Nanobody substitutions against a Lactiplantibacillus HNH endonuclease motif protein

The target is an HNH endonuclease signature motif containing protein from Lactiplantibacillus, possibly a single domain of it.

Target sequence: MRMKVCRMSGCNELVSYEQENPFCAKHASCYKPRPYQHYNKWERKQLSKDYNHNYRDKEANAFYHSVAWRKLSRVAKERAYMTCECCGHTALGKGKLVVDHITPRRIDKRKQLDSNNLWVLCYSCHYWKGQLEQDIYEDGDENFISNLDVATQWNKESCREWILAHKH

Starting nanobody, numbered sequentially rather than by an antibody scheme: EVQLVESGGGLVQPGGSLRLSCTTSTSISRLLSMGWYRQAPGKQRELVASIIAFSTKNYADSMKGRFTISRDNARNTVFLEMNNLTTEDTAVYYCNALLGRRSSGGKSYWGQGTQVTVSS

All structures and effects on binding described here are computed, and none has been tested experimentally.

1. The first trial changes the nanobody's isoleucine 52 to tyrosine, with the starting design as the baseline. This CDR2 isoleucine rests against the target's Gln153, Trp154 and Ser158. Predicted affinity falls. The variant has no reliable modeled placement, so its contacts are unknown, but a long, rigid ring may fit poorly where a compact aliphatic group sat.

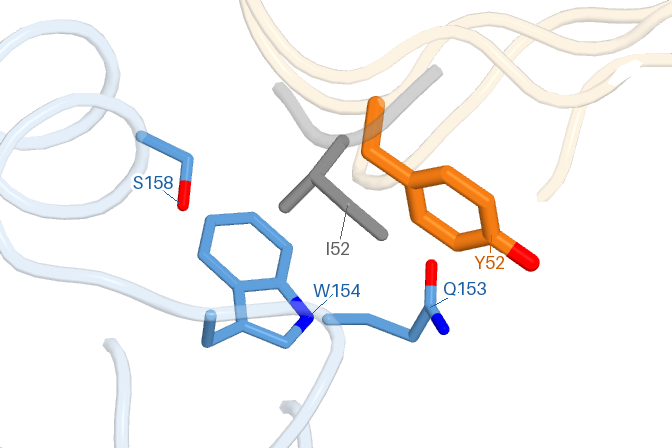
Isoleucine 52 to tyrosine beside target Gln153, Trp154 and Ser158, with the old side chain gray, the new one orange and target residues blue. In every panel, a dashed line is a polar contact in that particular model; the text counts only contacts that most of the models share.

2. Four substitutions come together: leucine 32 to lysine, serine 33 to asparagine, isoleucine 52 to leucine and arginine 101 to serine. Besides the Ile52 contacts, the baseline has Leu32 against target Asp135 and Trp154, Ser33 grazing Val150, and Arg101 against Asp135 and Glu138, its backbone hydrogen bonded to Asp135. The result is a fall in predicted affinity. The binding geometry becomes uncertain. A charge beside the target's tryptophan could be costly, though no single substitution can be blamed.

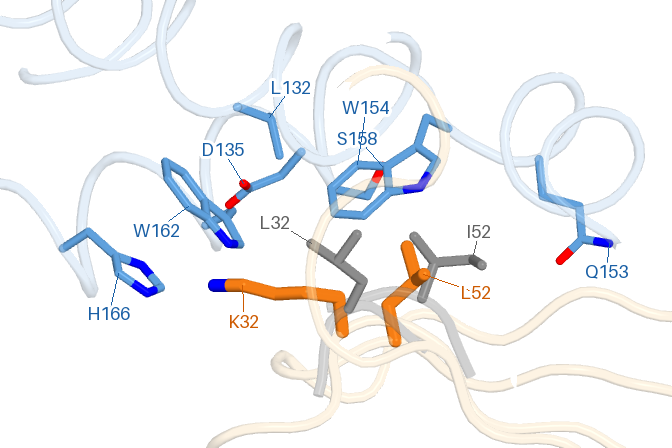
Isoleucine 52 to leucine and leucine 32 to lysine, overlaid on the baseline pose near target Asp135, Gln153, Trp154 and Ser158.

3. This trial changes isoleucine 52 to glycine, at the contact with target Gln153, Trp154 and Ser158. Predicted affinity falls, and the model cannot place the nanobody with confidence. Since both tyrosine and glycine do worse here, the site probably needs filling with a side chain of moderate size.

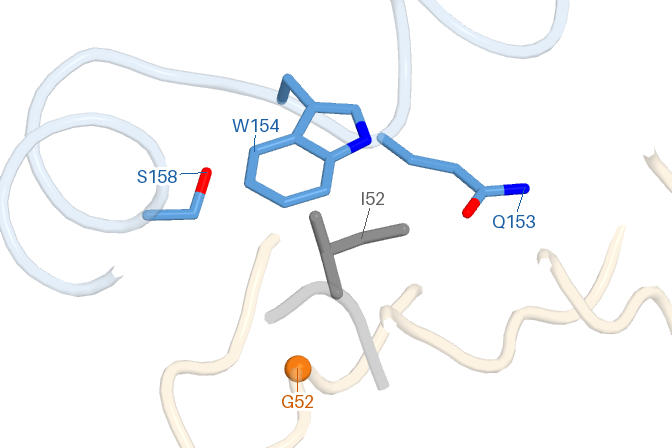
Isoleucine 52 to glycine, with target Gln153, Trp154 and Ser158.

4. Isoleucine 52 to tyrosine is now paired with alanine 53 to valine. Both original residues touch the target's Trp154. For the pair, predicted affinity falls, again without a dependable binding geometry. Valine does not rescue the tyrosine, and its own effect cannot be separated out.

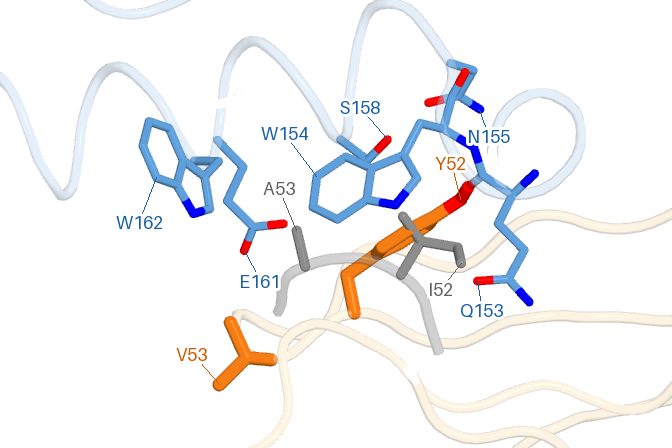
Isoleucine 52 to tyrosine and alanine 53 to valine, near target Gln153, Trp154, Ser158 and Trp162.

5. In CDR3, the substitution is glycine 105 to threonine. The glycine only brushes target Asp139 and Gly140. Predicted affinity is essentially unchanged, and the baseline stays. Threonine finds no lasting contact, which suggests that its side chain has little to offer here. The backbone hydrogen bond from binder Arg102 to target Asp135 disappears without an evident cost.

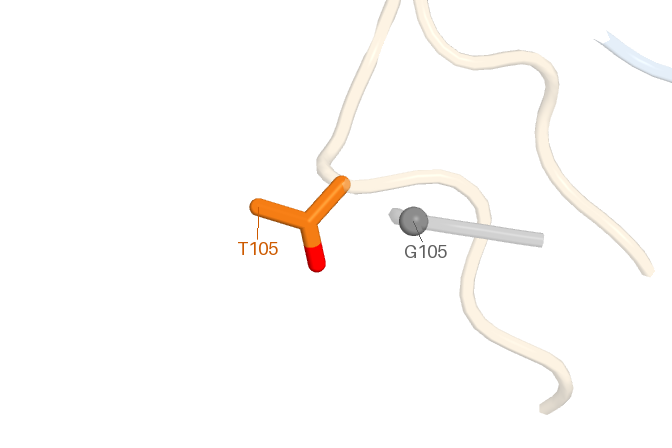
Glycine 105 to threonine, with no target residue near enough to be drawn.

6. Next is arginine 102 to glycine. The arginine lies against target Asp135, forming both a salt bridge and a backbone hydrogen bond with it. Predicted affinity rises, and this variant becomes the baseline. Gly102 keeps the backbone bond. Binder Arg101 and Lys107 gain salt bridges to target Asp141, and Gly106 bonds backbone to backbone with Asp135. Removing the arginine plausibly lets the loop settle more favorably, outweighing the lost ion pair.

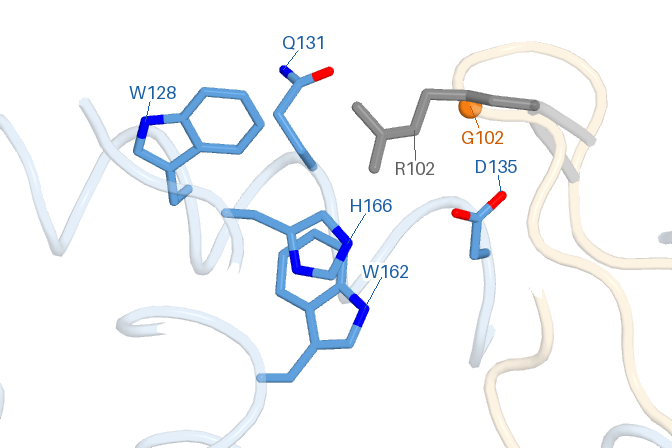
Arginine 102 to glycine, near target Trp128, Gln131, Asp135, Trp162 and His166.

7. This trial combines serine 33 to histidine, phenylalanine 54 to tyrosine, serine 55 to glycine and asparagine 58 to histidine. Ser33 skims target Val150, Phe54 lies on Glu161 and Ala165, Ser55 hydrogen bonds to Glu161 through both backbone and side chain, and Asn58 touches Gln153. Predicted affinity falls sharply. No trustworthy placement emerges. Losing the serine hydroxyl or crowding the interface with histidines could contribute, but the effects are entangled.

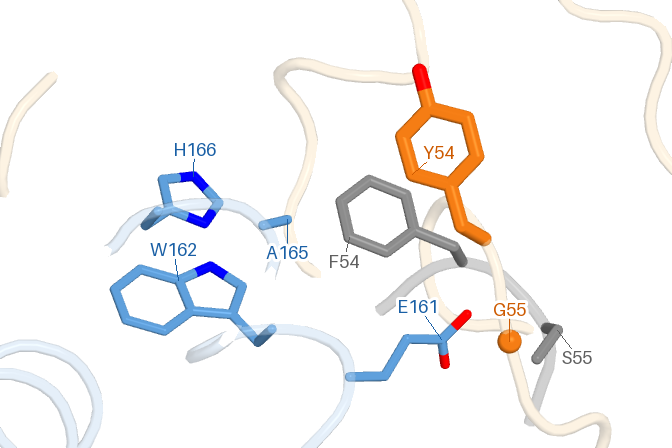
Phenylalanine 54 to tyrosine and serine 55 to glycine, overlaid on the baseline pose near target Glu161, Trp162, Ala165 and His166.

8. Two CDR3 neighbors change, serine 103 to glycine and serine 104 to arginine. The backbone of Ser103 hydrogen bonds to target Gln134, while Ser104 is in marginal contact with Asp139 and Gly140. A large rise in predicted affinity makes this the new baseline. Both new residues hydrogen bond to target Asp135 through their backbones. Binder Leu47 now meets target Val150, Leu98 meets Ile145, and Asn96 bonds to Asn147, although the salt bridges to Asp141 are lost. Arg104 makes no salt bridge itself, so the likelier explanation is a loop that wraps Asp135 better. Neither substitution can be credited alone.

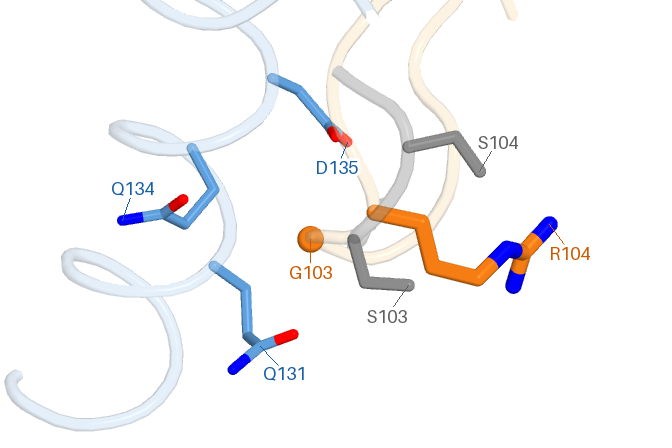
Serine 103 to glycine and serine 104 to arginine, with target Gln131, Gln134 and Asp135.

9. The substitution here is glycine 106 to serine. The glycine makes backbone-to-backbone hydrogen bonds with target Asp135 and Glu138. There is no real change in predicted affinity, so the baseline is kept. The serine rests on Asp135 and hydrogen bonds to its backbone, while binder Leu47, Thr56 and Asn96 lose their contacts with target Val150, Ser158 and Asn147, respectively. It looks like an even exchange.

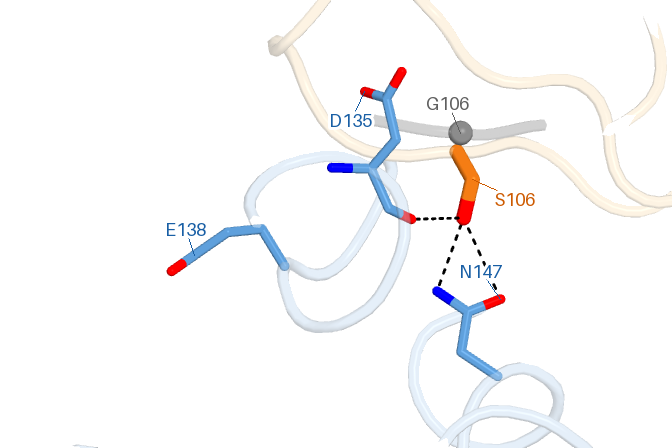
Glycine 106 to serine, with the old binder overlaid on the new pose near target Asp135, Glu138 and Asn147.

10. Serine 29 to asparagine is tried with threonine 56 to valine. Ser29 has a backbone hydrogen bond to target His166, and Thr56 sits against Ser158. Predicted affinity holds level, and neither is adopted. Asn29 makes no persistent contact, whereas Val56 touches both Glu157 and Ser158. Among other shifts, binder Arg45 gains a salt bridge to target Asp149, and Ser50 and Asn58 let go of Gln153. Gains and losses may simply cancel.

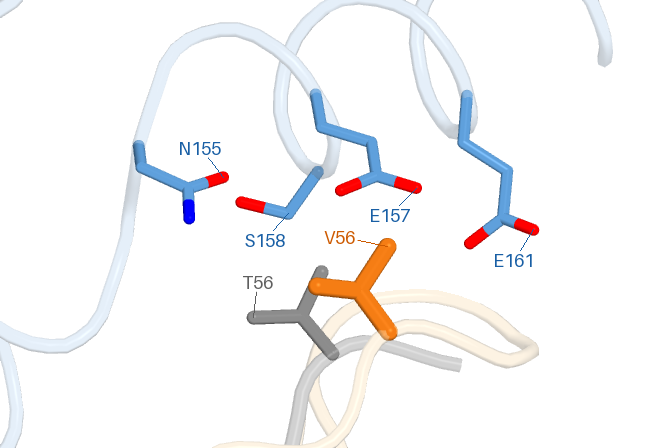
Threonine 56 to valine, near target Asn155, Glu157, Ser158 and Glu161.

11. This trial makes glycine 102 to tyrosine and glycine 106 to glutamate. Both glycines hydrogen bond to target Asp135 through the backbone, and Gly106 also bonds to Glu138. Predicted affinity falls steeply. The nanobody shifts, Tyr102 scarcely reaches Asp135, and Glu106 pairs with target Arg2 instead. Binder Leu32 also loses target Trp154. A carboxylate next to Asp135 and Glu138 may be repelled, or the ring may disrupt the loop. Either way, the new salt bridge does not compensate.

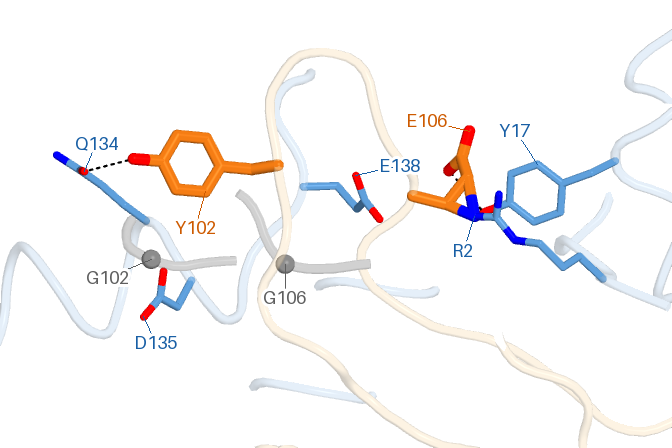
Glycine 106 to glutamate and glycine 102 to tyrosine, with the old binder overlaid on the new pose near target Arg2, Asp135 and Glu138.

12. The substitutions are serine 29 to isoleucine, leucine 31 to phenylalanine, isoleucine 52 to leucine and threonine 56 to serine. In the baseline, Ser29 bonds to target His166, Leu31 has no regular partner, Ile52 touches Val150, Gln153, Trp154 and Ser158, and Thr56 touches Ser158. Predicted affinity stays about the same, leaving the baseline in place. The nanobody repositions, with Leu52 retaining Gln153 and Trp154, Ser56 grazing Glu161, and neither Ile29 nor Phe31 engaging. Binder Phe54 reaches target Trp154 and Lys57 forms a salt bridge with Glu157, perhaps offsetting the lost packing. Leucine at 52 thus seems tolerable in some settings.

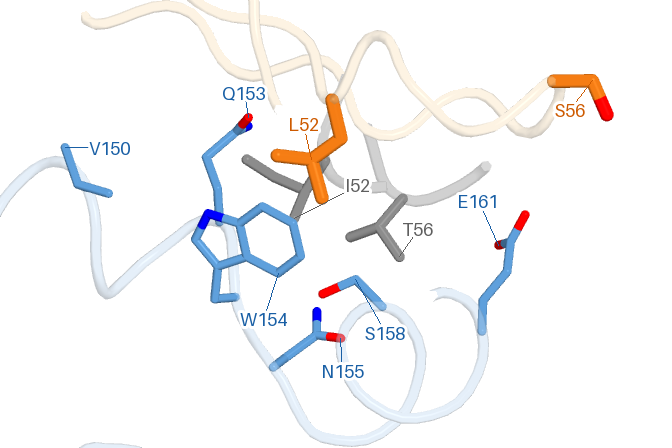
Isoleucine 52 to leucine and threonine 56 to serine, near target Val150, Gln153, Trp154, Ser158 and Glu161.

13. This set is threonine 56 to valine, leucine 98 to asparagine, glycine 102 to leucine and glycine 106 to serine. Thr56 touches target Ser158, Leu98 touches Ile145, both glycines bond to Asp135, and Gly106 also bonds to Glu138. Predicted affinity rises, and all four enter the baseline. Asn98 hydrogen bonds to Ser146 and lies against Asn147. Leu102 keeps the backbone bond to Asp135 while reaching Trp162 and His166. Val56 adds Glu157, and Ser106 bonds to the Asp135 backbone. Binder Tyr37 also gains a hydrogen bond to target Asp149, and Arg101 regains Asp141. Since Val56 and Ser106 appeared in neutral trials, the polar match at 98 and the nonpolar packing at 102 are plausible contributors, though neither is isolated.

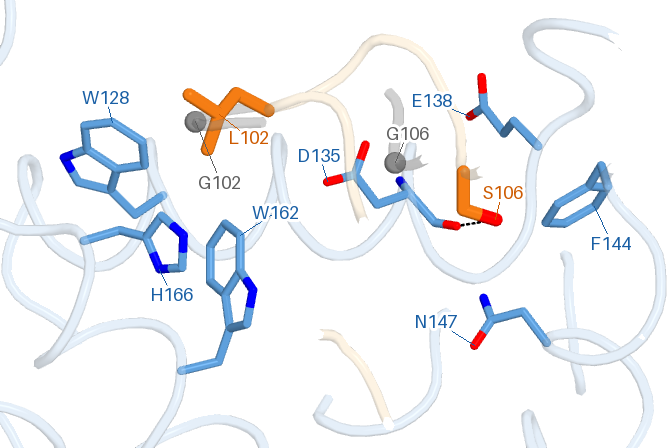
Glycine 106 to serine and glycine 102 to leucine, near target Asp135, Glu138, Trp162 and His166.

14. Serine 29 to histidine, isoleucine 52 to serine, glycine 100 to asparagine and serine 106 to glutamine are made together. Ser29 bonds to target His166, Ile52 fills the patch around Trp154, Gly100 lightly contacts Asp135, and Ser106 bonds to that residue's backbone. The fall in predicted affinity is large, and the model settles on no convincing arrangement. Shrinking residue 52 echoes the glycine result, but added bulk in CDR3 could matter too.

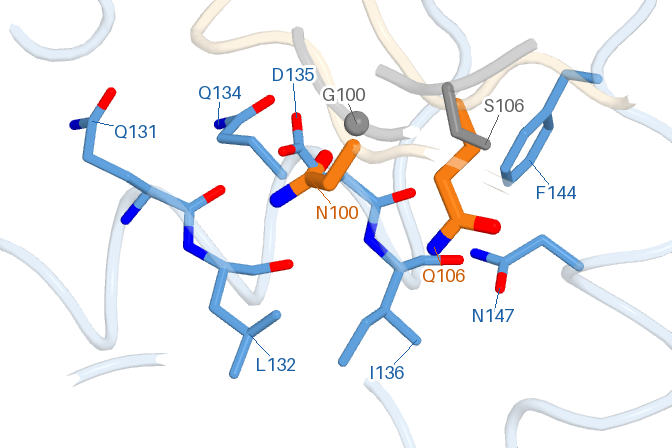
Serine 106 to glutamine and glycine 100 to asparagine, overlaid on the baseline pose near target Gln134, Asp135, Phe144 and Asn147.

15. This trial changes phenylalanine 54 to alanine. The phenylalanine lies against target Glu161 and Ala165, and its backbone hydrogen bonds to Glu161. Predicted affinity hardly moves, and the baseline keeps phenylalanine. Alanine preserves the bond and the contact with Glu161, giving up only Ala165. The ring apparently contributes little.

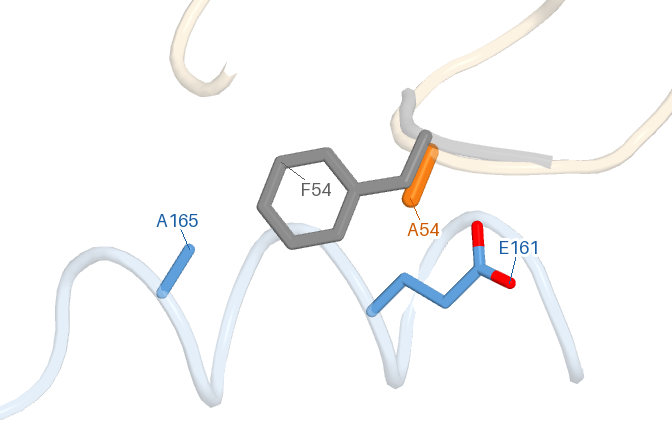
Phenylalanine 54 to alanine, with target Glu161 and Ala165.

16. Phenylalanine 54 to lysine is combined with asparagine 98 to valine. Phe54 contacts target Glu161 and Ala165, while Asn98 bonds to Ser146 and touches Asn147. Here predicted affinity falls. Lys54 keeps only the backbone bond to Glu161 and forms no salt bridge. Val98 touches Val150 instead of the polar pair, and binder Tyr37 trades target Asp149 for Gln153. As the ring at 54 seems dispensable, losing the polar contacts around 98 is a reasonable suspect, although the lysine may carry its own cost.

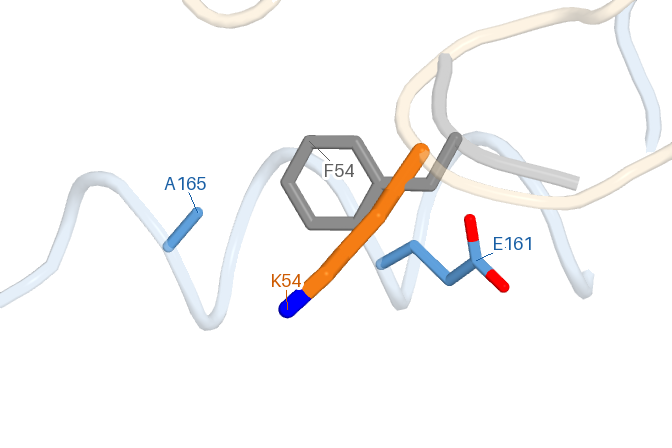
Phenylalanine 54 to lysine, with target Glu161 and Ala165.

The best design overall is the one from trial 13. It differs from the start by Val56, Asn98, Leu102, Gly103, Arg104 and Ser106, has a confidently modeled interface, and its predicted affinity is far higher.

Final sequence: EVQLVESGGGLVQPGGSLRLSCTTSTSISRLLSMGWYRQAPGKQRELVASIIAFSVKNYADSMKGRFTISRDNARNTVFLEMNNLTTEDTAVYYCNANLGRLGRGSKSYWGQGTQVTVSS

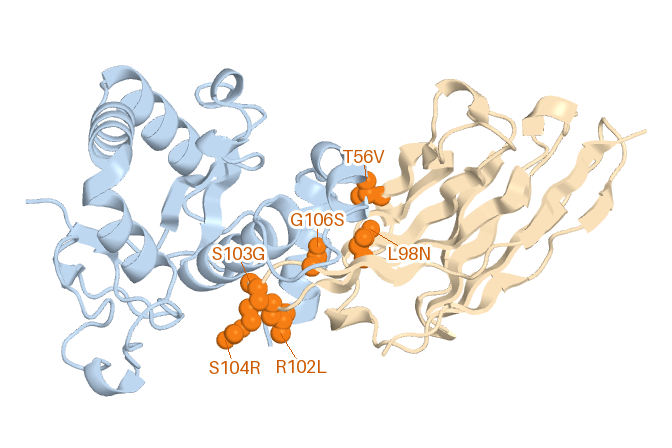
The whole final complex, with the target pale blue, the binder pale orange and side chains that differ from the start shown as orange spheres.

The predictions favor a CDR3 that surrounds target Asp135 with backbone hydrogen bonds from binder positions 101 to 105. Loop shape appears to matter more than adding ion pairs. Glycine at 103 with arginine at 104 works well as a pair, 102 suits glycine or a leucine that reaches target Trp162 and His166, and 106 suits glycine or serine. Variants with larger residues at 106, or tyrosine at 102, fare badly, though only combinations were tried.

The other anchor is the target patch of Val150, Gln153, Trp154 and Ser158. The models prefer a medium aliphatic side chain at binder position 52, ideally isoleucine, with Leu32 and Ala53 also against Trp154. Tyrosine and glycine at 52 are the clearest things to avoid. Around this core, the favored design uses polar partners: Asn98 for target Ser146 and Asn147, Tyr37 for Asp149, Ser50 and Asn58 for Gln153, and Ser55 for Glu161. Positions 29, 54 and 56 look more forgiving, and a new salt bridge is not by itself a reason to expect tighter binding.